Engineer: The target is the RNA-binding S4 domain-containing protein from Paraburkholderia.

Target sequence: MPNLDFTLTGDYVELHNLLKITGLADSGGSAKMMVADGAVTVDGRVETRKTCKIRAGQVVLLGDTRIAVHEA

Starting nanobody, numbered sequentially along the chain: QVQLQESGGGLVQPGGSLRLSCAASGFTVSDSFMNWVRQAPGEGREWVSSILGGDGRTYYADSVKGRFTIARDNVKNTLYLLMDSLKSDDTAVYYCARFDTSRSVGGRSSKSWGQGTQVTVSS

This is the structural model for those sequences.
């Protein structure tokens, strides 16, 4: 089961950048496309805002891949 | 152990078609986030297409949209890229890639890559 733990360097990361940094999307364009299409959930809810701020304690899901976000 | 092997590349004329294959072992393609990426000589890697594990939603770079189709065959555990209306700009080495969560360091991960298959579209 694909599962990642991502550690923040500041207070938050924008959703499209999280997908790019973790390698789930190869480019900002592909990340934005997947978010706009409703393929991404944040804490179990579909999120379509590519600049949504993701903070410690949140969980992001794209397809079967899960990212748990942790504070620094 | 995860292995990916691309094949099906070759030399074609503009307007031609090719089907690329990526035979996979060590994981299930239909459960995986799979990608096609290409690299032209002297250039960086360019994302081409993705298919999500599970529901199989597909995504395409603008440069290939309408001409390329990503597909998978669950029986053969194989990823495909069906390429139509090929142009000289499509000349590149094509790689299939799998998102690799087992190599997460500091919340960053990498992709597992095949060796690539050369596509050459000569004008």
């Amino acid at each position: 089961m694909p599962n990642l733990d991502f550690t923040l360097t500041g207070d938050y990361v924008e959703l499209h950048n999280l997908l790019k940094i973790t390698g789930l999307a190869d480019s900002g364009g592909s990340a934005k496309m997947m978010v706009a299409d409703g393929a991404v959930t944040v804490d179990g809810r579909v999120e379509t805002r590519k600049t949504c701020k993701i903070r410690a304690g949140q969980v992001v899901l794209l397809g079967d891949t899960r990212i748990a976000v942790h504070e620094a | 152990q995860v292995q990916l092997q691309e094949s099906g590349g070759g030399l074609v004329q503009p307007g031609g078609s090719l089907r690329l294959s990526c035979a996979a072992s060590g994981f299930t393609v239909s459960d995986s986030f799979m990608n096609w990426v290409r690299q032209a000589p002297g250039e960086g890697r360019e994302w081409v297409s993705s298919i999500l594990g599970g529901d199989g939603r597909t995504y395409y770079a603008d440069s290939v949209k309408g001409r390329f189709t990503i597909a998978r065959d669950n029986v053969k555990n194989t990823l495909y890229l069906l390429m139509d209306s090929l142009k000289s700009d499509d000349t590149a080495v094509y790689y299939c890639a799998r998102f690799d969560t087992s190599r997460s360091v500091g919340g960053r991960s990498s992709k597992s890559w095949g060796q690539g298959t050369q596509v050459t579209v000569s004008s």

Analyst: The structures and binding effects, however plausible, are predictions rather than measurements.

Engineer: Tighter or looser binding after the binder edit Tyr59→Met?

Analyst: Looser, by prediction. In CDR2, Tyr59 lies against target Met33, Met34 and Asp37 and hydrogen-bonds to Asp37. Methionine lacks both the ring and the hydroxyl, which may explain the loss, but the variant cannot be placed reliably on the target.

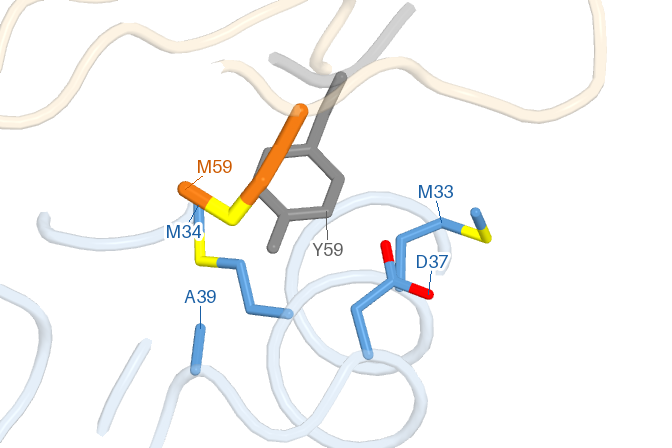
Tyr59→Met near target Met33, Met34, Asp37 and Ala39, with the old side chain gray, the new one orange and target residues blue. These views use one predicted model apiece and draw its polar contacts as dashes; a bond that most other predictions lack is treated as absent in the text.

Engineer: Is Phe33→Leu + Ser109→Ala enhancing, neutral or detrimental for affinity?

Analyst: Enhancing, as modelled, so this becomes the parent sequence. In CDR1, Leu33 keeps target Leu24 but gives up Met34. In CDR3, Ser109 hydrogen-bonds to the backbone of target Thr22; Ala109 does so through its own backbone and adds a nonpolar contact with target Leu4. This trial cannot separate the two edits.

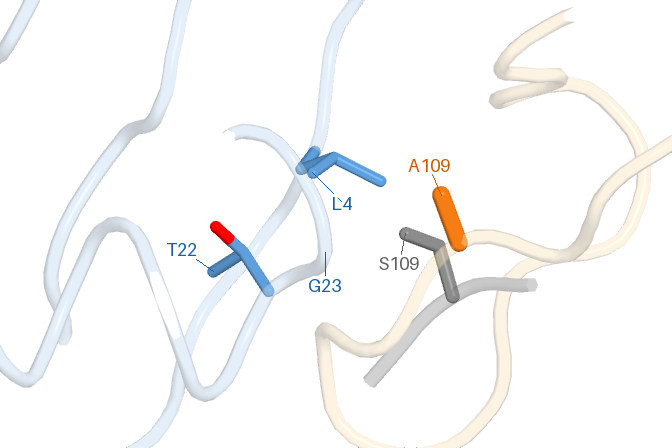
Ser109→Ala beside target Leu4, Thr22 and Gly23.

Engineer: Will Phe99→Ile let the binder engage the target more strongly?

Analyst: Yes, more strongly in the prediction, and the edit is kept. This CDR3 position goes from touching target Gly23, Leu24 and Thr65 to touching only Leu24, while binder Thr101 trades target Pro2 for Thr65. The smaller, branched side chain may let the loop settle better.

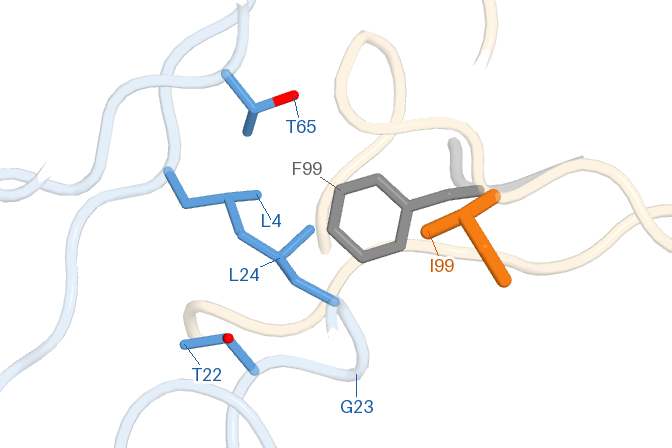
Phe99→Ile with target Leu4, Thr22, Gly23, Leu24 and Thr65.

Engineer: Rank Leu33→Phe against the parent sequence: which binds more strongly?

Analyst: The parent sequence is predicted to. Phenylalanine reaches target Met34 and Leu62 as well as Leu24, and binder Asn35 gains a hydrogen bond to target Asp26. Those added contacts do not explain the loss, but this isolated reversal supports leucine here.

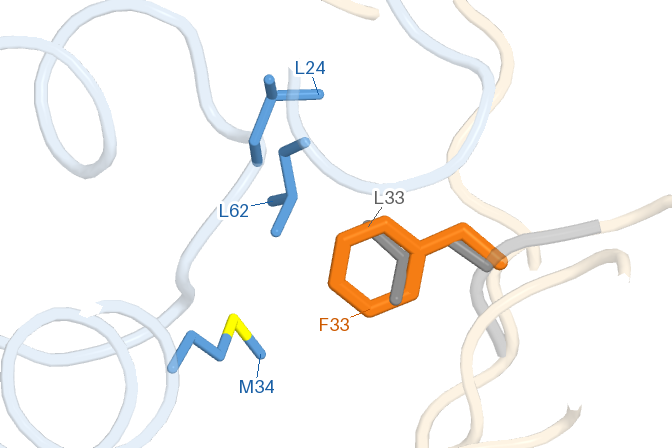
Leu33→Phe with target Leu24, Met34 and Leu62.

Engineer: Tighter or looser after Ser50→His?

Analyst: Looser, as computed. Ser50 in CDR2 only grazes target Met34, whereas histidine rests against it, and binder Asn35 again bonds to target Asp26. Burying a larger polar ring beside methionine may cost more than the contact returns.

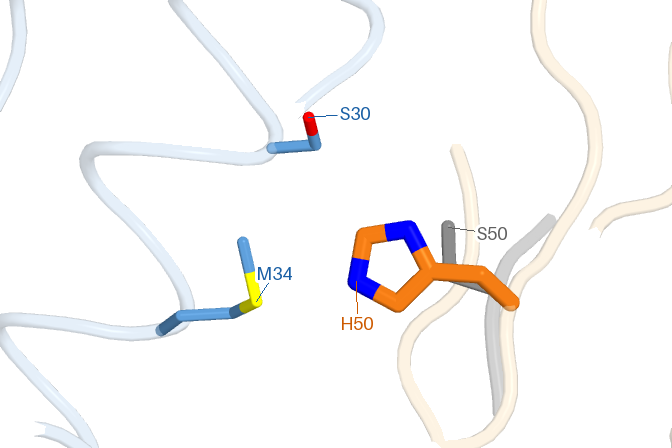
Ser50→His near target Ser30 and Met34.

Engineer: How would you classify the effect of Arg108→Asp on affinity?

Analyst: Detrimental, by prediction. Arg108 in CDR3 leans on target Ile21 and hydrogen-bonds to its backbone, while aspartate hardly reaches Ile21 or Thr22. Binder Gly107 gains a backbone bond to target Asp5, and binder Thr101 shifts from target Thr65 to Pro2. Apparently neither makes up for losing a long hydrogen-bond donor.

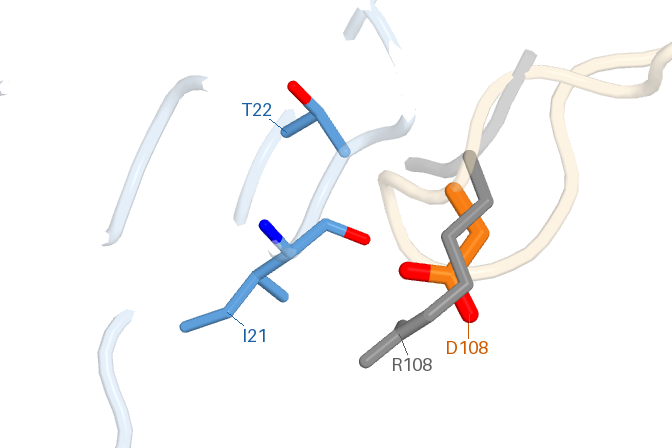
Arg108→Asp beside target Ile21 and Thr22.

Engineer: Will Thr101→Pro strengthen the binder's hold?

Analyst: Yes, it is expected to, and it joins the parent sequence. In CDR3, proline keeps threonine's contacts with target Leu4 and Thr65 and adds Pro2 and Leu24. Binder Ser104 now meets target Leu4, though binder Arg108 stops packing against target Ile21. The nonpolar ring probably suits this leucine-rich patch and may stiffen the loop.

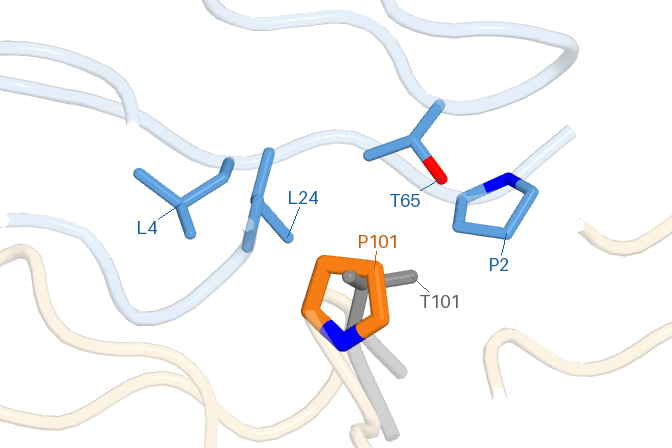
Thr101→Pro among target Pro2, Leu4, Leu24 and Thr65.

Engineer: Which binds more strongly, Arg57→Gly + Pro101→Gln or the parent sequence?

Analyst: The parent sequence, by a wide predicted margin. Arg57 in CDR2 forms a salt bridge with target Asp37, bonds to its backbone and touches target Ala39. Glycine removes that side chain, while glutamine replaces the proline ring with a flexible polar group. No reliable pose emerges, and either edit could be responsible.

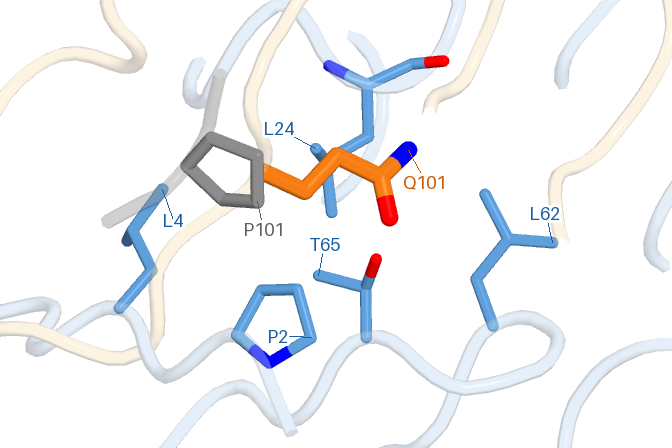
Pro101→Gln, laid onto the earlier design's pose, with target Pro2, Leu4, Leu24, Leu62 and Thr65.

Engineer: Tighter or looser with Tyr59→Gly?

Analyst: Far looser, as modelled. Tyrosine's packing and hydrogen bond vanish, leaving a faint touch on target Met33. Binder Arg57 also loses its salt bridge to target Asp37, although it gains a bond to the target's Gly38 backbone and binder Trp47 reaches target Gly29. Tyrosine may therefore both cover the methionines and help position the arginine.

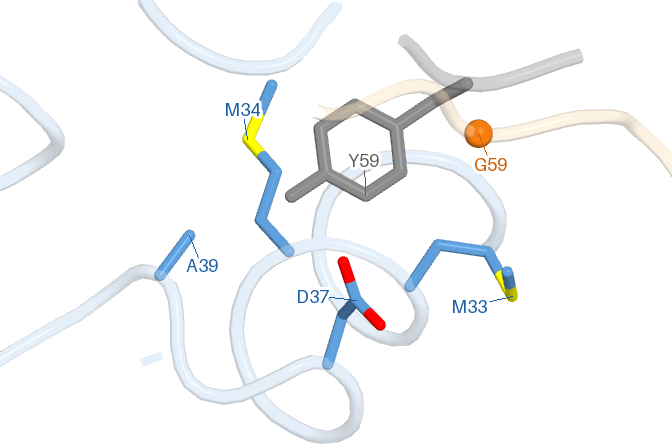
Tyr59→Gly with target Met33, Met34, Asp37 and Ala39.

Engineer: Classify Gly53→Pro + Ser104→Tyr: enhancing, neutral or detrimental?

Analyst: Strongly detrimental in the prediction. Position 53 in CDR2 still skims target Asp64, position 104 in CDR3 still meets target Leu4, and binder Leu52 gains target Met34. The contacts offer no explanation; proline could strain its loop, or tyrosine could be too bulky.

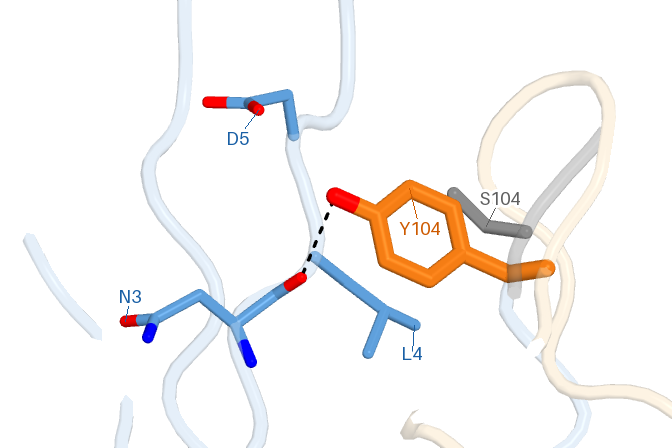
Ser104→Tyr beside target Asn3, Leu4 and Asp5.

Engineer: Will Arg57→Ile make the binder engage more strongly?

Analyst: No, much less strongly, as computed. Isoleucine scarcely reaches target Asp37, losing the salt bridge, the backbone bond and the contact with target Ala39. Binder Arg108 regains its packing against target Ile21, but arginine's charge and reach at position 57 seem to matter far more.

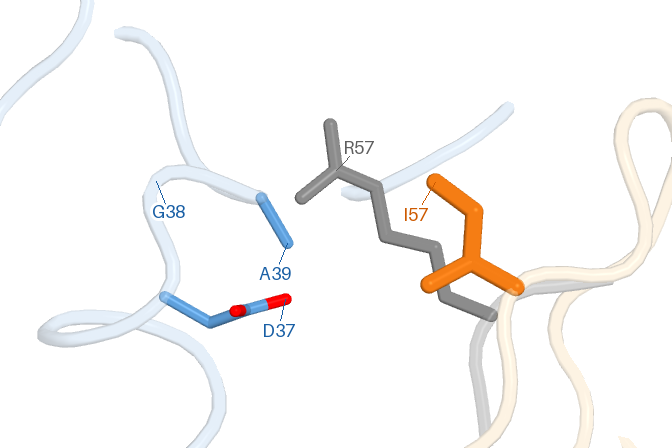
Arg57→Ile near target Asp37, Gly38 and Ala39.

Engineer: How does Gly54→Arg + Ile99→Leu rank against the parent sequence?

Analyst: The parent sequence is predicted to bind more strongly. In CDR2, Arg54 lies against target Asp64, which glycine only brushes. Leu99 touches target Gly23 as well as Leu24, and binder Leu52 gains target Met34. These gains do not reveal which edit hurts, or why.

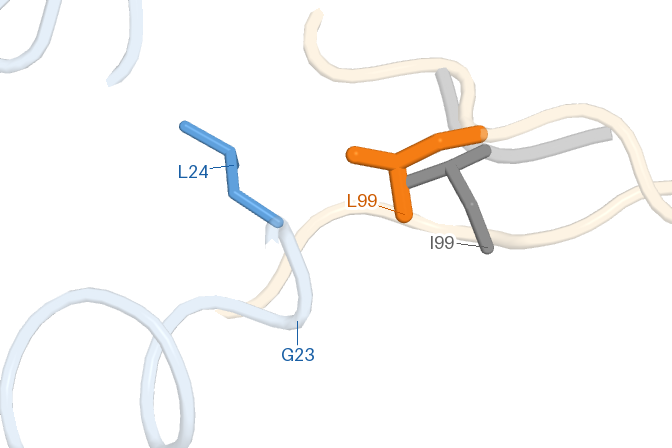
Ile99→Leu beside target Gly23 and Leu24.

Engineer: Tighter or looser after Gly54→Ser?

Analyst: Neither, really, by prediction, so glycine stays. Serine turns a glancing approach to target Asp64 into contact with Gly63 and Asp64. A little extra contact with this target loop seems to be worth little.

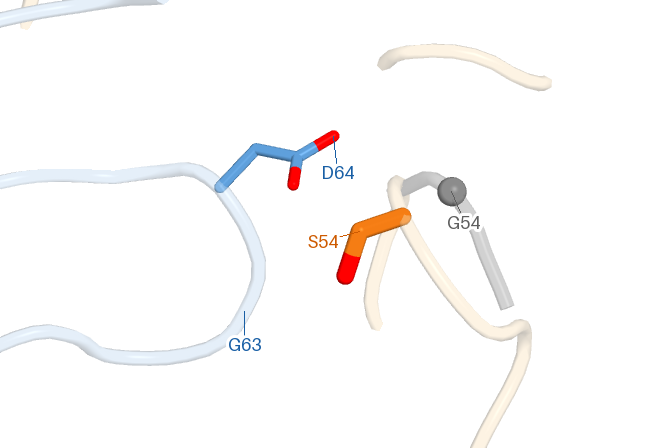
Gly54→Ser beside target Gly63 and Asp64.

Engineer: Is Ala109→Tyr enhancing, neutral or detrimental?

Analyst: Severely detrimental, as modelled. Tyrosine keeps the backbone bond to target Thr22, reaches Leu4, Leu24 and Thr65, and bonds to the target's Arg66 backbone. However, binder Ile99 loses target Leu24, and binder Pro101 loses target Leu4 and Thr65. The large ring appears to displace neighbours that fit this patch better.

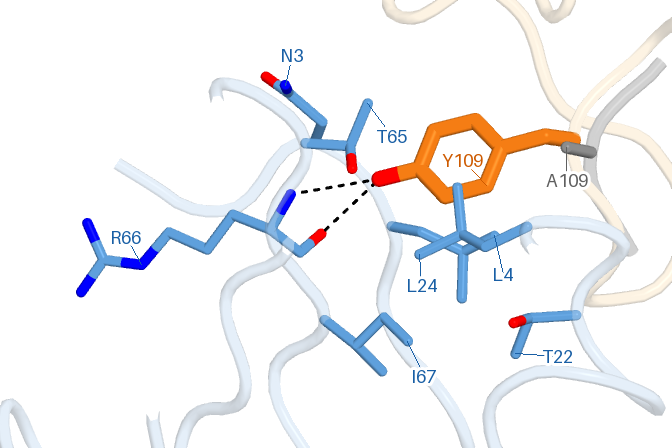
Ala109→Tyr among target Asn3, Leu4, Thr22, Leu24, Thr65, Arg66 and Ile67.

Engineer: Will Arg108→Phe let the binder engage more strongly?

Analyst: No, less strongly in the prediction. The ring rests on target Ile21 but cannot make arginine's hydrogen bond to that backbone. Aspartate loses the same bond, which suggests that this position benefits from a donor.

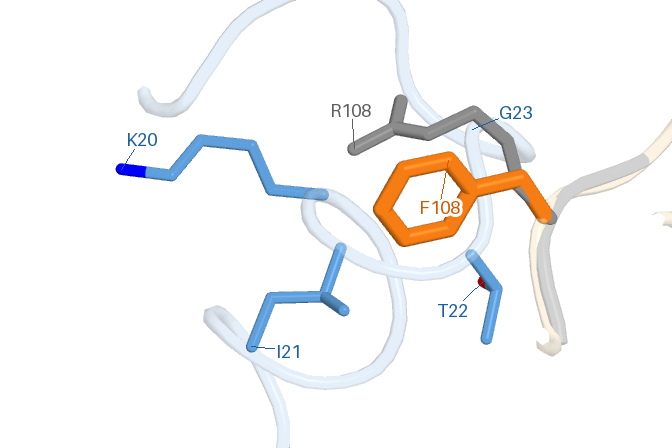
Arg108→Phe with target Lys20, Ile21, Thr22 and Gly23.

Engineer: Which holds the target more strongly, Leu52→Tyr + Gly107→Arg or the parent sequence?

Analyst: The parent sequence, by a large computed margin. In CDR2, Tyr52 keeps target Leu62 and adds Met34. In CDR3, Gly107 skims target Leu4, Asp5, Phe6, Ile21 and Thr22, whereas arginine settles against Phe6. Binder Arg108 gains target Thr22 and a bond to the Lys20 backbone. Crowding is plausible, but neither edit is isolated.

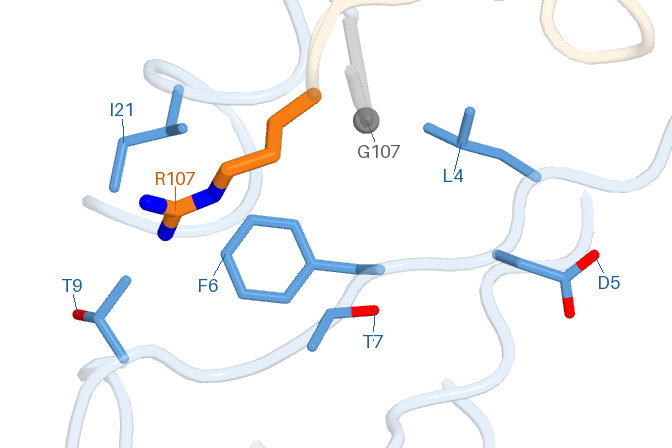
Gly107→Arg among target Leu4, Asp5, Phe6, Thr7, Thr9 and Ile21.

Engineer: Tighter or looser after Pro101→Gly + Arg108→Leu?

Analyst: Much looser, by prediction. Glycine only grazes the patch that proline covers, and leucine exchanges the bond to target Ile21 for contact with Thr22. Binder Leu52 and Ser102 pick up target Met34 and Pro2, respectively. Lost packing, a floppier loop and the missing hydrogen bond could all contribute.

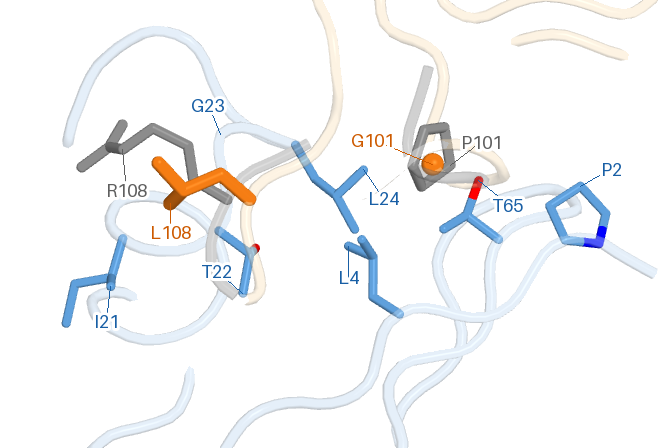
Pro101→Gly + Arg108→Leu with target Pro2, Leu4, Ile21, Thr22, Gly23, Leu24 and Thr65.

Engineer: How would you classify Ile99→Leu alone?

Analyst: Strongly detrimental, as computed. Leucine keeps target Leu24 and adds Gly23, while binder Asn35 meets target Asp26. Phenylalanine also touches Gly23 and also trails isoleucine, so branching close to the backbone may fit best. The milder loss alongside Gly54→Arg hints that arginine partly compensates in that pair.

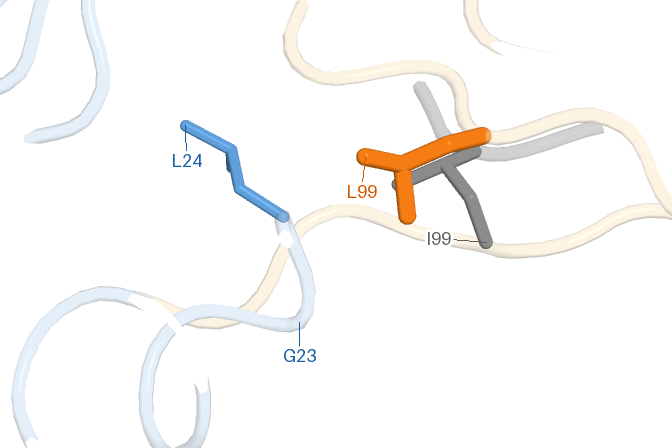
Ile99→Leu with target Gly23 and Leu24.

Engineer: Which design comes out best overall?

Analyst: The one carrying Phe33→Leu + Phe99→Ile + Thr101→Pro + Ser109→Ala, which is predicted to bind far better than the start.

Its sequence: QVQLQESGGGLVQPGGSLRLSCAASGFTVSDSLMNWVRQAPGEGREWVSSILGGDGRTYYADSVKGRFTIARDNVKNTLYLLMDSLKSDDTAVYYCARIDPSRSVGGRASKSWGQGTQVTVSS

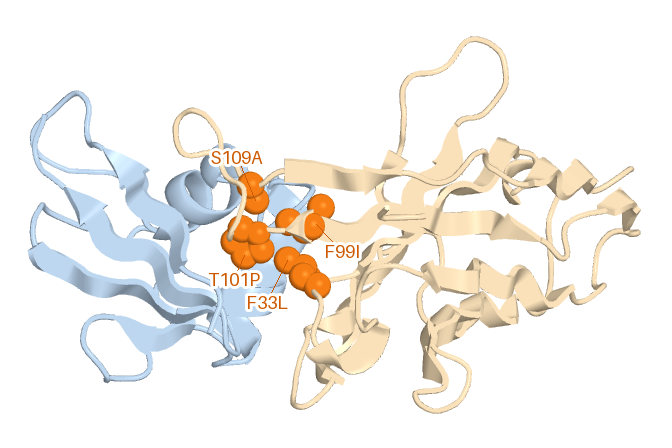
The whole final complex, with the target pale blue, the binder pale orange and side chains that differ from the start as orange spheres.

Engineer: What does this target want from a binder?

Analyst: The predictions favor two anchors in CDR2: a long, positive Arg57 for target Asp37, and Tyr59, whose ring and hydroxyl suit target Met33, Met34 and Asp37. Around target Leu4 and Leu24, they favor compact nonpolar side chains: binder Leu33, Ile99, Pro101 and Ala109, although alanine's own benefit is never isolated. Binder Arg108 supplies a donor for the target's Ile21 backbone.

Binder Trp47 rests against target Asp26, Ser30 and Met33, and binder Lys111 forms a salt bridge with Asp26, but no trial varies either. The predictions argue against trimming the anchors, swapping isoleucine for leucine at binder position 99, and adding large rings at positions 33, 50 or 109, even when those rings touch more of the target.